# Reading a Modelled Interface: A Binder for Spt5

The target was Spt5, a transcription elongation factor, here from the TACK group of archaea; the chain shown may be a single domain. The binder was a 92-residue miniprotein. The structures were modelled, and every verdict on binding is a prediction resting on a score computed from the modelled interface, not a measurement.

Target sequence: MVFFALRVSSGQELSAVRILKARAESLGIPVKSMVFIPRMKGYLFIEADRAHDVSRLVRGVSRVKMLQTDPISFDEIKSMIIKEPEKIVVKAGDIVKIIKGNFKGYQARVLSVVESEKGVTLNLELVGLGKPWEIRLPLEHVRLAESKEVEE

Starting design: MSKENKEALDELEDFFSEISNADKKERKKLAVEFVKEIKEEFPGDGSIVVKVYKEKFGEKKKKDDDDDVDYVLKIPLKNKNGNPVIIYIIII

The predicted pose of the binder on its target:
């Protein structure tokens, strides 16, 4: 069994399901199932035997397009179902890598974590610059530095 | 991965294997049976809600094609924090 990933306008995934189901029936396109994972906004997965059939299904449907022609396995679907969004559990003393913004590519030590209703912000000290550079970035702009053990 | 999640994912995989090898009529039957089994096996919080696809998407009443029942399944899987993970499965 194989699936094909679709890109769908965020918030319109279930509407897309209705349209695509009706379209498959109308055009006689053999599809078997669809999977929507609400926490993965903007994606829909269609079970079908051939990429060509999925391509025909979505052709001309606004706000829906085939993400790639390579199929995905059910093991990949399982991984998406159970994968937490990485709630980066970050605390003072951790080393993080900056993945967005002016300091992309740098590492930093977490000085403190500030939680608010708008999200999590980190006070960081850049590593390796010879001088203490303190910056403030959203949690989404960093990830834990790879490797060794961040044990608790 | 908790044992409960592994069991639920294994059953979901078995279900999709059956769906993959079934024709349209049999898929609907398999979906009904799967929902029944999941409700018995996982009756706790994050419980499975079975909804007829047509009602969920605002479709009112279809004359004569009512044998073509679509199921939207919410599977009570839990993430690492113990919160339910919800997915929608549409059988065609």
């Amino acid at each position: 069994m194989v699936f094909f990933a679709l890109r769908v306008s965020s918030g319109q995934e279930l509407s897309a399901v209705r349209i695509l189901k009706a379209r498959a029936e109308s055009l006689g396109i053999p599809v078997k199932s669809m999977v929507f994972i609400p926490r993965m906004k903007g994606y829909l997965f269609i079970e079908a035997d051939r990429a060509h059939d999925v391509s025909r299904l979505v052709r001309g449907v606004s706000r829906v397009k085939m993400l790639q022609t390579d199929p995905i396995s059910f093991d990949e679907i399982k991984s998406m179902i159970i994968k937490e969004p990485e709630k980066i559990v970050v605390k003072a003393g951790d080393i993080v890598k900056i993945i967005k913004g002016n300091f992309k590519g740098y590492q930093a030590r977490v000085l403190s974590v500030v939680e608010s209703e708008k999200g999590v912000t980190l006070n960081l000290e850049l590593v390796g610059l010879g001088k203490p550079w303190e910056i403030r970035l959203p949690l989404e702009h960093v990830r834990l530095a790879e490797s060794k053990e961040v044990e608790e | 991965m908790s044992k409960e999640n592994k069991e639920a994912l294994d059953e979901l995989e078995d279900f999709f294997s059956e769906i993959s090898n079934a024709d349209k009529k049999e898929r609907k039957k398999l979906a009904v049976e799967f929902v029944k089994e999941i409700k018995e096996e996982f009756p706790g919080d994050g419980s499975i809600v079975v909804k007829v696809y047509k009602e969920k998407f605002g479709e009112k009443k279809k004359k004569d094609d009512d044998d073509d029942v679509d199921y939207v399944l919410k599977i009570p899987l839990k993430n690492k924090n113990g919160n339910p993970v919800i997915i929608y499965i549409i059988i065609i």

The starting binder met the target mainly through two elements. On helix 1, Phe16 lay against the target's Met1, Phe3, Val35 and Phe74, while Leu9, Leu12 and Glu13 covered the stretch from Phe74 to Ile82. Strand 3 ran beside the target's edge strand: the backbones of Tyr88 and Ile90 hydrogen-bonded with those of Phe36 and Met34, and Ile92, just beyond, paired likewise with Lys32. At the margins, Arg27 on helix 2 lay over the target's Lys32, and Asp70 on strand 2 formed a salt bridge with its Lys21.

## 1. S20A, N79Y and I92F

Three mutations were made together: S20A on helix 1, N79Y on strand 2 and I92F in the C-terminal loop. The combination was predicted to be advantageous and became the best design so far. Ala20 kept its contact with the target's Met1 and its backbone hydrogen bond to Lys32. Residue 79 moved from Glu84 to Arg39. Phe92 kept the backbone pairing with Lys32 and spread over Lys21, Ala24, Val31, Ser33 and Met34. The larger aromatic ring may have helped by covering more surface, but the three effects were not separated.

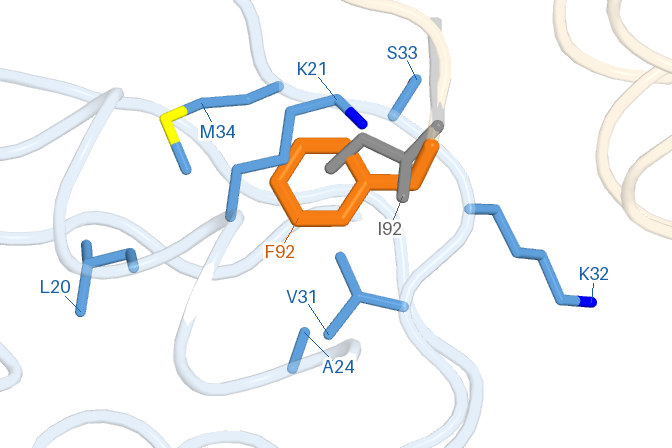
I92F, with the old side chain in gray, the new one in orange and target residues, including Lys21, Ala24 and Met34, in blue. Each close-up shows one of several predicted models, with close polar atoms joined by dashes; the text counts only contacts that most of the models share.

## 2. I86T, Y88V and F92I

This step joined I86T and Y88V on strand 3 to F92I, which restored the original loop residue. The trio was predicted to be tolerated, scoring level with the best design so far, which stayed unchanged. Ile92 gave up the target's Ala24 and Ser33, as expected of a smaller side chain. Val88 still touched Phe36 and Pro38 and kept its backbone pairing, Thr86 rested on Pro38, and neighboring Ile87 gained Val35. Gains and losses may have offset one another.

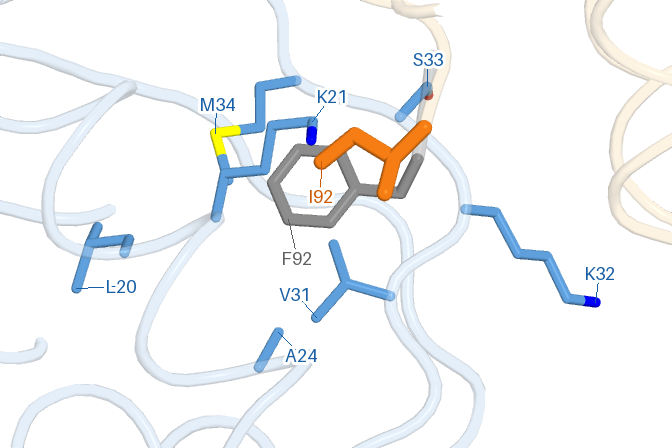
F92I beside the target's Lys21, Ala24, Val31 and Met34.

## 3. M1V, I19V and R27E

The mutations were M1V at the N-terminus, I19V on helix 1 and R27E on helix 2. Together they were predicted to be severely damaging, and the design was dropped. Before the change, Met1 covered the target's Ile82, Ile19 made only slight contact with Lys32 and Glu47, and Arg27 lay on Lys32. Afterwards the model no longer placed the binder reliably, so there were no new contacts to read. R27E reversed a charge, while the other two only trimmed greasy side chains, which makes it the likelier culprit, though this step alone cannot show it.

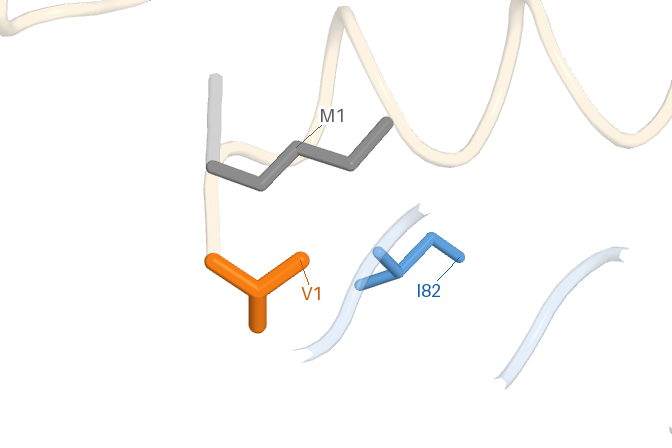
M1V near the target's Ile82, with the variant laid onto the earlier design's pose.

## 4. K24L and I90L

K24L on helix 2 was paired with I90L on strand 3. The pair scored far below the best design so far and was predicted to be a much weaker binder, so it was set aside. Lys24 had only brushed the target's Glu25, and Leu24 lost even that. Leu90 kept Val17 and the backbone pairing with Met34, but its side chain no longer rested on Met34. Arg27 gained a salt bridge with Glu47, which evidently did not compensate. The differently shaped leucine may have fitted less well, but the blame cannot be divided.

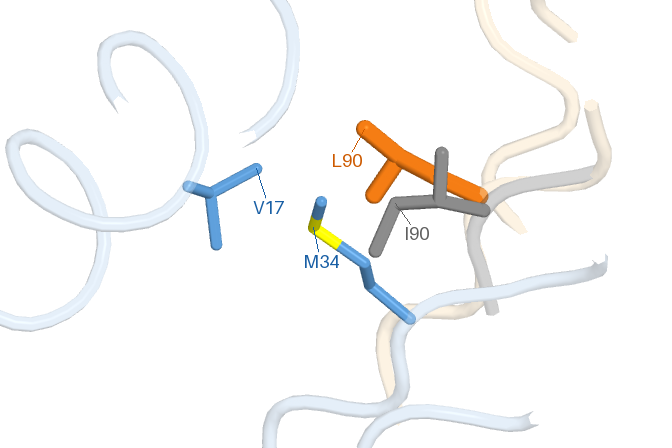
I90L beside the target's Val17 and Met34, with the old binder laid onto the new pose.

## 5. Y79R

A single mutation, Y79R, was tested on strand 2. It was predicted to be tolerated, with no real change in score, and the best design so far stood. Tyr79 had rested on the target's Arg39. Arg79 sat near that same residue, now with like charges close together, but also reached Glu86. Repulsion from one and attraction to the other may roughly have cancelled.

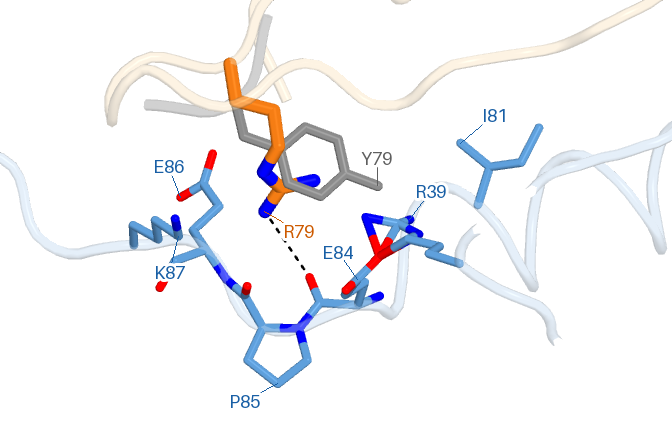
Y79R near the target's Arg39, Glu84 and Glu86, with the old binder laid onto the new pose.

## 6. R27M

Here R27M on helix 2 was tested alone. It was expected to be a far weaker binder and was not carried forward. Arg27 had lain along the target's Lys32; with Met27, the model lost any dependable placement of the binder. Methionine is long but uncharged, so the positive charge may matter here, although the single contact with Lys32 does not explain why.

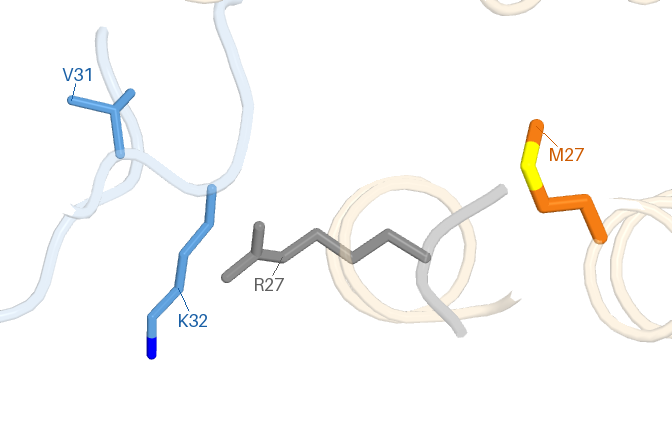
R27M near the target's Val31 and Lys32, with the variant laid onto the earlier design's pose.

## 7. M1S, E13H and F16Y

This step combined M1S at the N-terminus with E13H and F16Y on helix 1. The set was predicted to be damaging, by a plain margin, and was rejected. Ser1 lost the target's Ile82. His13 still touched Phe74 and hydrogen-bonded to Lys78 in place of the salt bridge. Tyr16 gained a hydrogen bond to Ser33 but gave up Val35. Adding polar groups to a greasy patch may have cost more than the new hydrogen bonds returned, though no single mutation can be blamed.

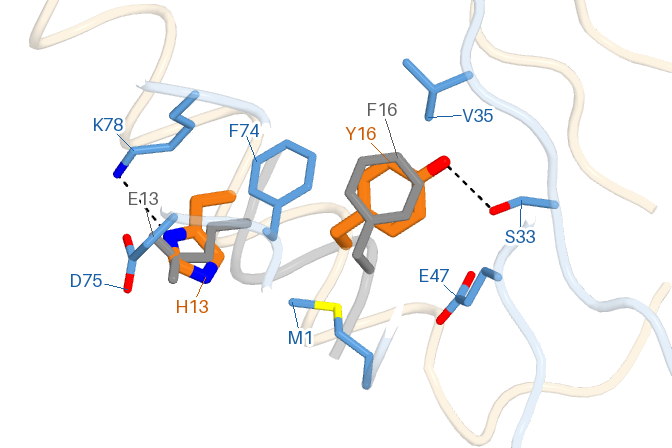
F16Y and E13H beside the target's Ser33, Val35, Phe74 and Lys78.

## 8. F16V, F57N and V85D

F16V on helix 1, F57N in a loop and V85D on strand 3 were introduced together. The combination was predicted to be severely damaging, and the best design so far was kept. Phe16 had filled the space between the target's Met1, Phe3, Val35 and Phe74, Phe57 had lightly touched Arg18, and Val85 had rested on Ile81. The variant had no trustworthy placement on the target. Each change removed greasy surface, and V85D also put a charge beside an isoleucine, so any of them could have contributed.

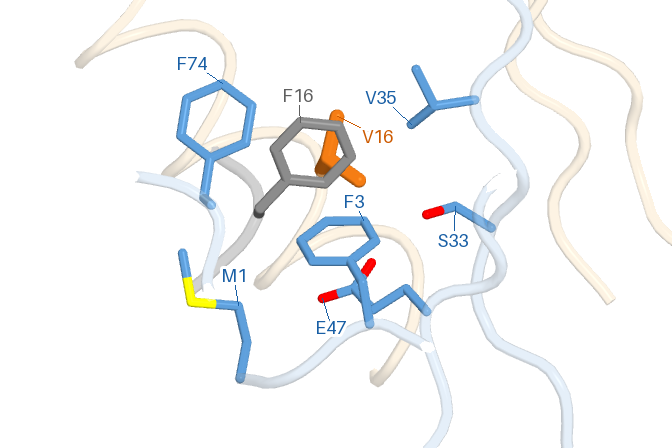
F16V among the target's Met1, Phe3, Val35 and Phe74, with the variant laid onto the earlier design's pose.

## 9. N21Q, Y79Q and I91W

The mutations were N21Q at helix 1, Y79Q on strand 2 and I91W on strand 3. As a set they scored far below the best design so far, which remained in place. Asn21 had made no steady contact, Tyr79 had rested on the target's Arg39, and Ile91 had only grazed Lys21 and Lys32. The model could not settle the new binder on the target. The bulk of Trp91 is one possible cause, but the old contacts do not settle the matter.

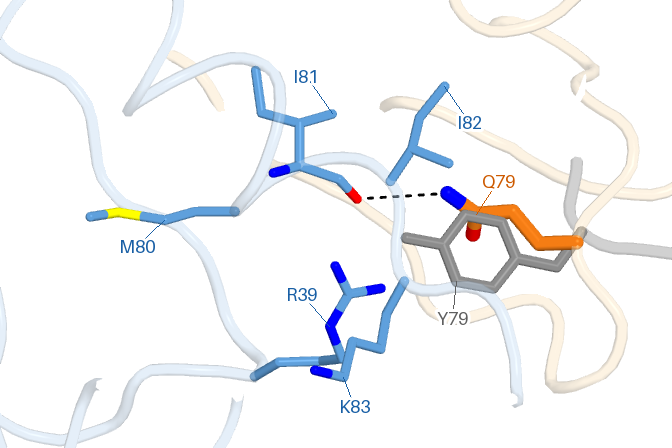
Y79Q near the target's Arg39, Ile81 and Ile82.

## 10. E13S and Y88V

E13S on helix 1 was combined with Y88V on strand 3. The pair was predicted to be severely damaging and was discarded. Ser13 still touched the target's Phe74 but lost the salt bridge with Lys78, as a short, uncharged side chain would. Val88 kept its listed contacts with Phe36 and Pro38, while Phe92 lost Ala24. The missing salt bridge may be part of the cost, but the two mutations were not separated.

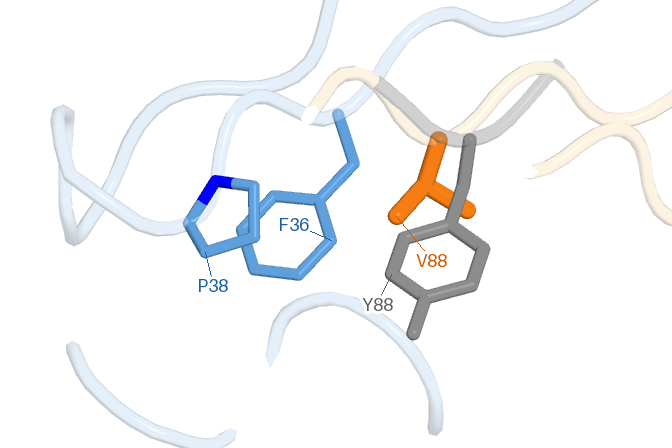
Y88V beside the target's Phe36 and Pro38.

## 11. Y79F

Y79F, made alone, removed only the hydroxyl group from the strand 2 tyrosine. It was predicted to be tolerated, scoring about level, so the best design so far did not change. The ring left the target's Arg39 and settled on Ile81 and Ile82, greasy partners that suit phenylalanine. The hydroxyl therefore seemed to matter little to the score at this stage.

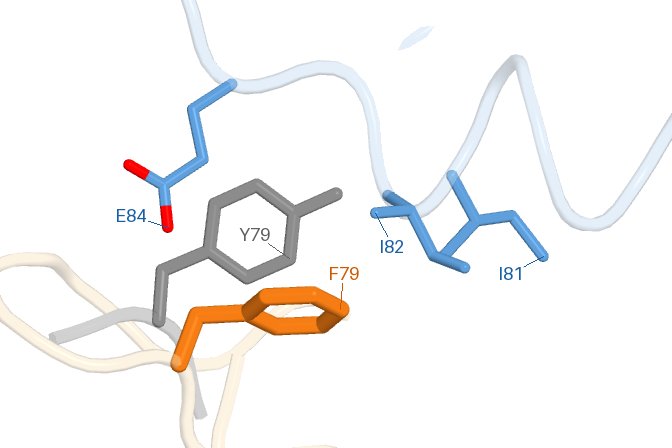
Y79F near the target's Ile81, Ile82 and Glu84, with the old binder laid onto the new pose.

## 12. F16K

F16K placed a lysine in the middle of helix 1's contact surface. It was expected to be a far weaker binder and went no further. Phe16 had touched the target's Met1, Phe3, Val35 and Phe74; with Lys16, no reliable placement remained. A charged side chain is a poor match for so greasy a pocket, which probably explains the fall.

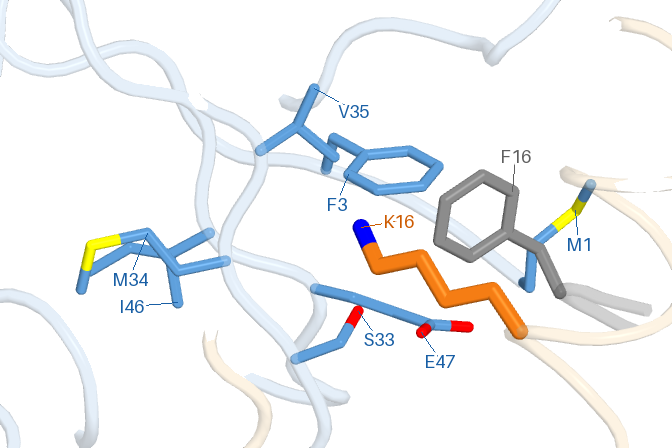
F16K near the target's Met1, Phe3 and Val35, with the variant laid onto the earlier design's pose.

## 13. E13K

The only mutation was E13K on helix 1. It was predicted to be advantageous and became the best design so far. Glu13 had formed a salt bridge with the target's Lys78 while sitting uncomfortably near Asp75, which shares its negative charge. Lys13 gave up the first partner, formed a salt bridge with Asp75 and stayed against Phe74. Turning a repulsion into an attraction is the likely reason.

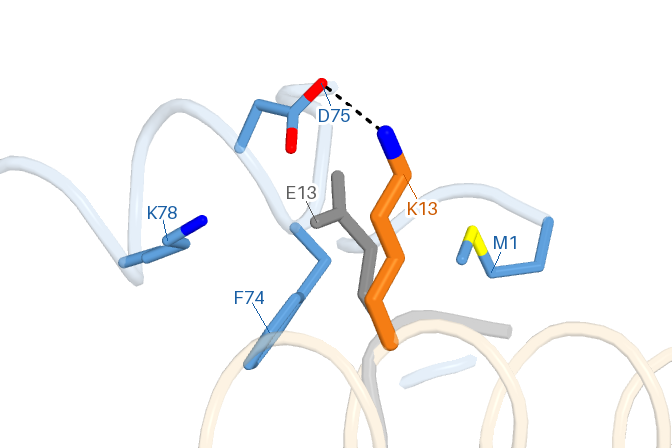
E13K beside the target's Phe74, Asp75 and Lys78.

## 14. G46P and I86T

G46P in a loop was joined by I86T on strand 3. Together they scored above the best design so far and replaced it. Residue 46 touched nothing on the target before or after, and residue 86 made the same slight contacts with Phe36, Ile37 and Pro38 either way. The contacts therefore do not explain the predicted gain, nor show which mutation supplied it.

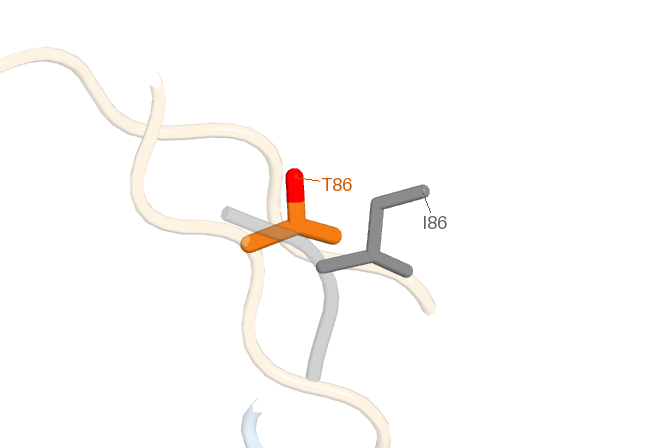
I86T on strand 3, with no target residue close enough to be drawn.

## 15. Y88V and I91V

Two strand 3 mutations, Y88V and I91V, were combined. They were predicted to be severely damaging and were not kept. Val88 held its backbone pairing and its contacts with the target's Phe36 and Pro38. Val91 still made only slight contact, now with Lys32 and Ser33, and neighboring Ile87 lost Ile37. Both new side chains are smaller, so lost coverage may have contributed, but the listed changes look small for so large a drop.

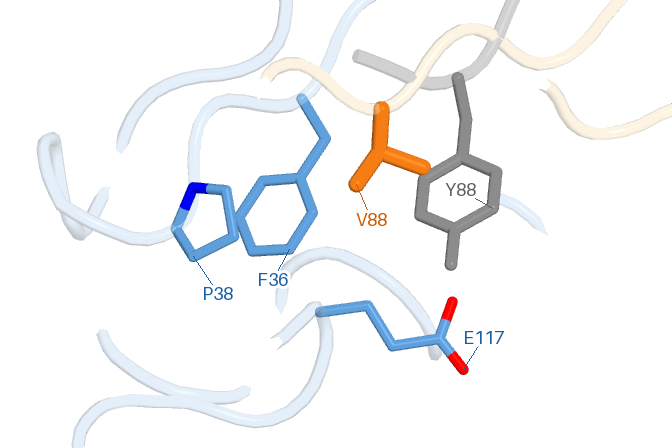
Y88V near the target's Phe36, Pro38 and Glu117.

## 16. Y88V

Y88V was then made alone. It was predicted to be damaging, though less so than the previous pair, and the best design so far was retained. Val88 again kept the target's Phe36 and Pro38 as well as the backbone pairing, while Ile87 again lost Ile37. Losing the large aromatic ring is a plausible cause. Since the pair fared worse still, I91V probably added a cost of its own.

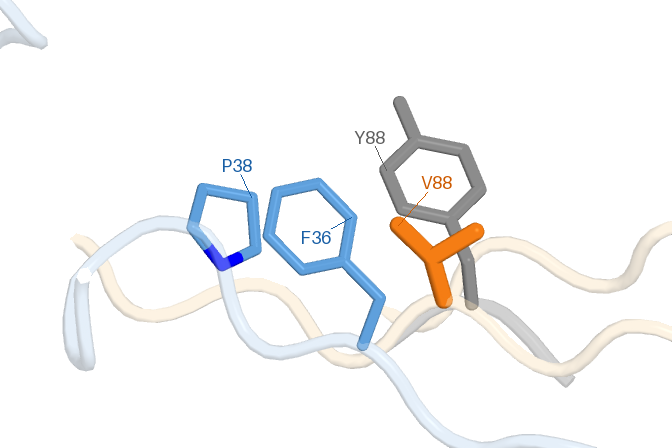
Y88V beside the target's Phe36 and Pro38.

## The best design overall

The best design was the one from step 14, carrying E13K, S20A, G46P, N79Y, I86T and I92F. It was predicted to be a far stronger binder than the starting design.

Final design: MSKENKEALDELKDFFSEIANADKKERKKLAVEFVKEIKEEFPGDPSIVVKVYKEKFGEKKKKDDDDDVDYVLKIPLKYKNGNPVTIYIIIF

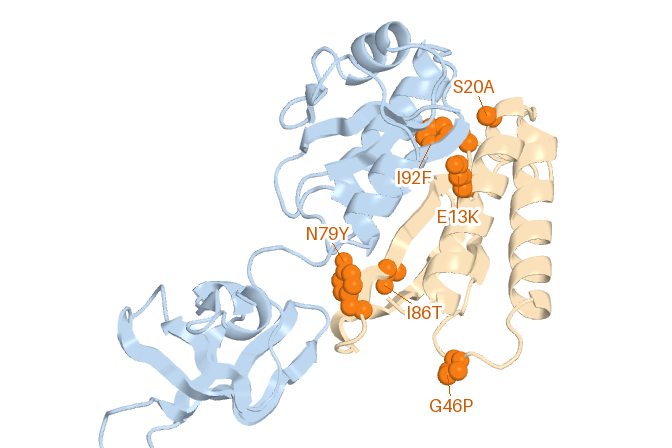
The whole final complex, with the target in pale blue, the binder in pale orange and the side chains that differ from the start as orange spheres.

## What this target wants from a binder

The predictions favor a greasy, aromatic center on helix 1. Position 16 should stay phenylalanine: lysine alone was severely damaging, and valine and tyrosine both appeared in sets that scored lower. Position 13, beside the target's Asp75, favors a positive charge; serine and histidine occurred only in losing combinations. Arginine at position 27 is worth keeping, since methionine alone was predicted to be very costly, even if the contacts do not say why.

Along strand 3, the backbone pairing with the target's edge strand needs well-chosen side chains around it. Tyrosine is favored at position 88, although valine was tolerated within one earlier combination. Isoleucine is the safer choice at positions 90 and 91, with less certainty because their replacements were never tested alone. At position 92, phenylalanine reaches more of the target, but its separate benefit is unproven.

Position 79 is more forgiving: tyrosine, phenylalanine and arginine scored alike, while glutamine failed only in company. The main things to avoid are a charge in the pocket around the target's Phe3 and Phe74, a negative charge beside Asp75, and the loss of Arg27. Finally, intact contacts do not guarantee an intact score, as Y88V showed.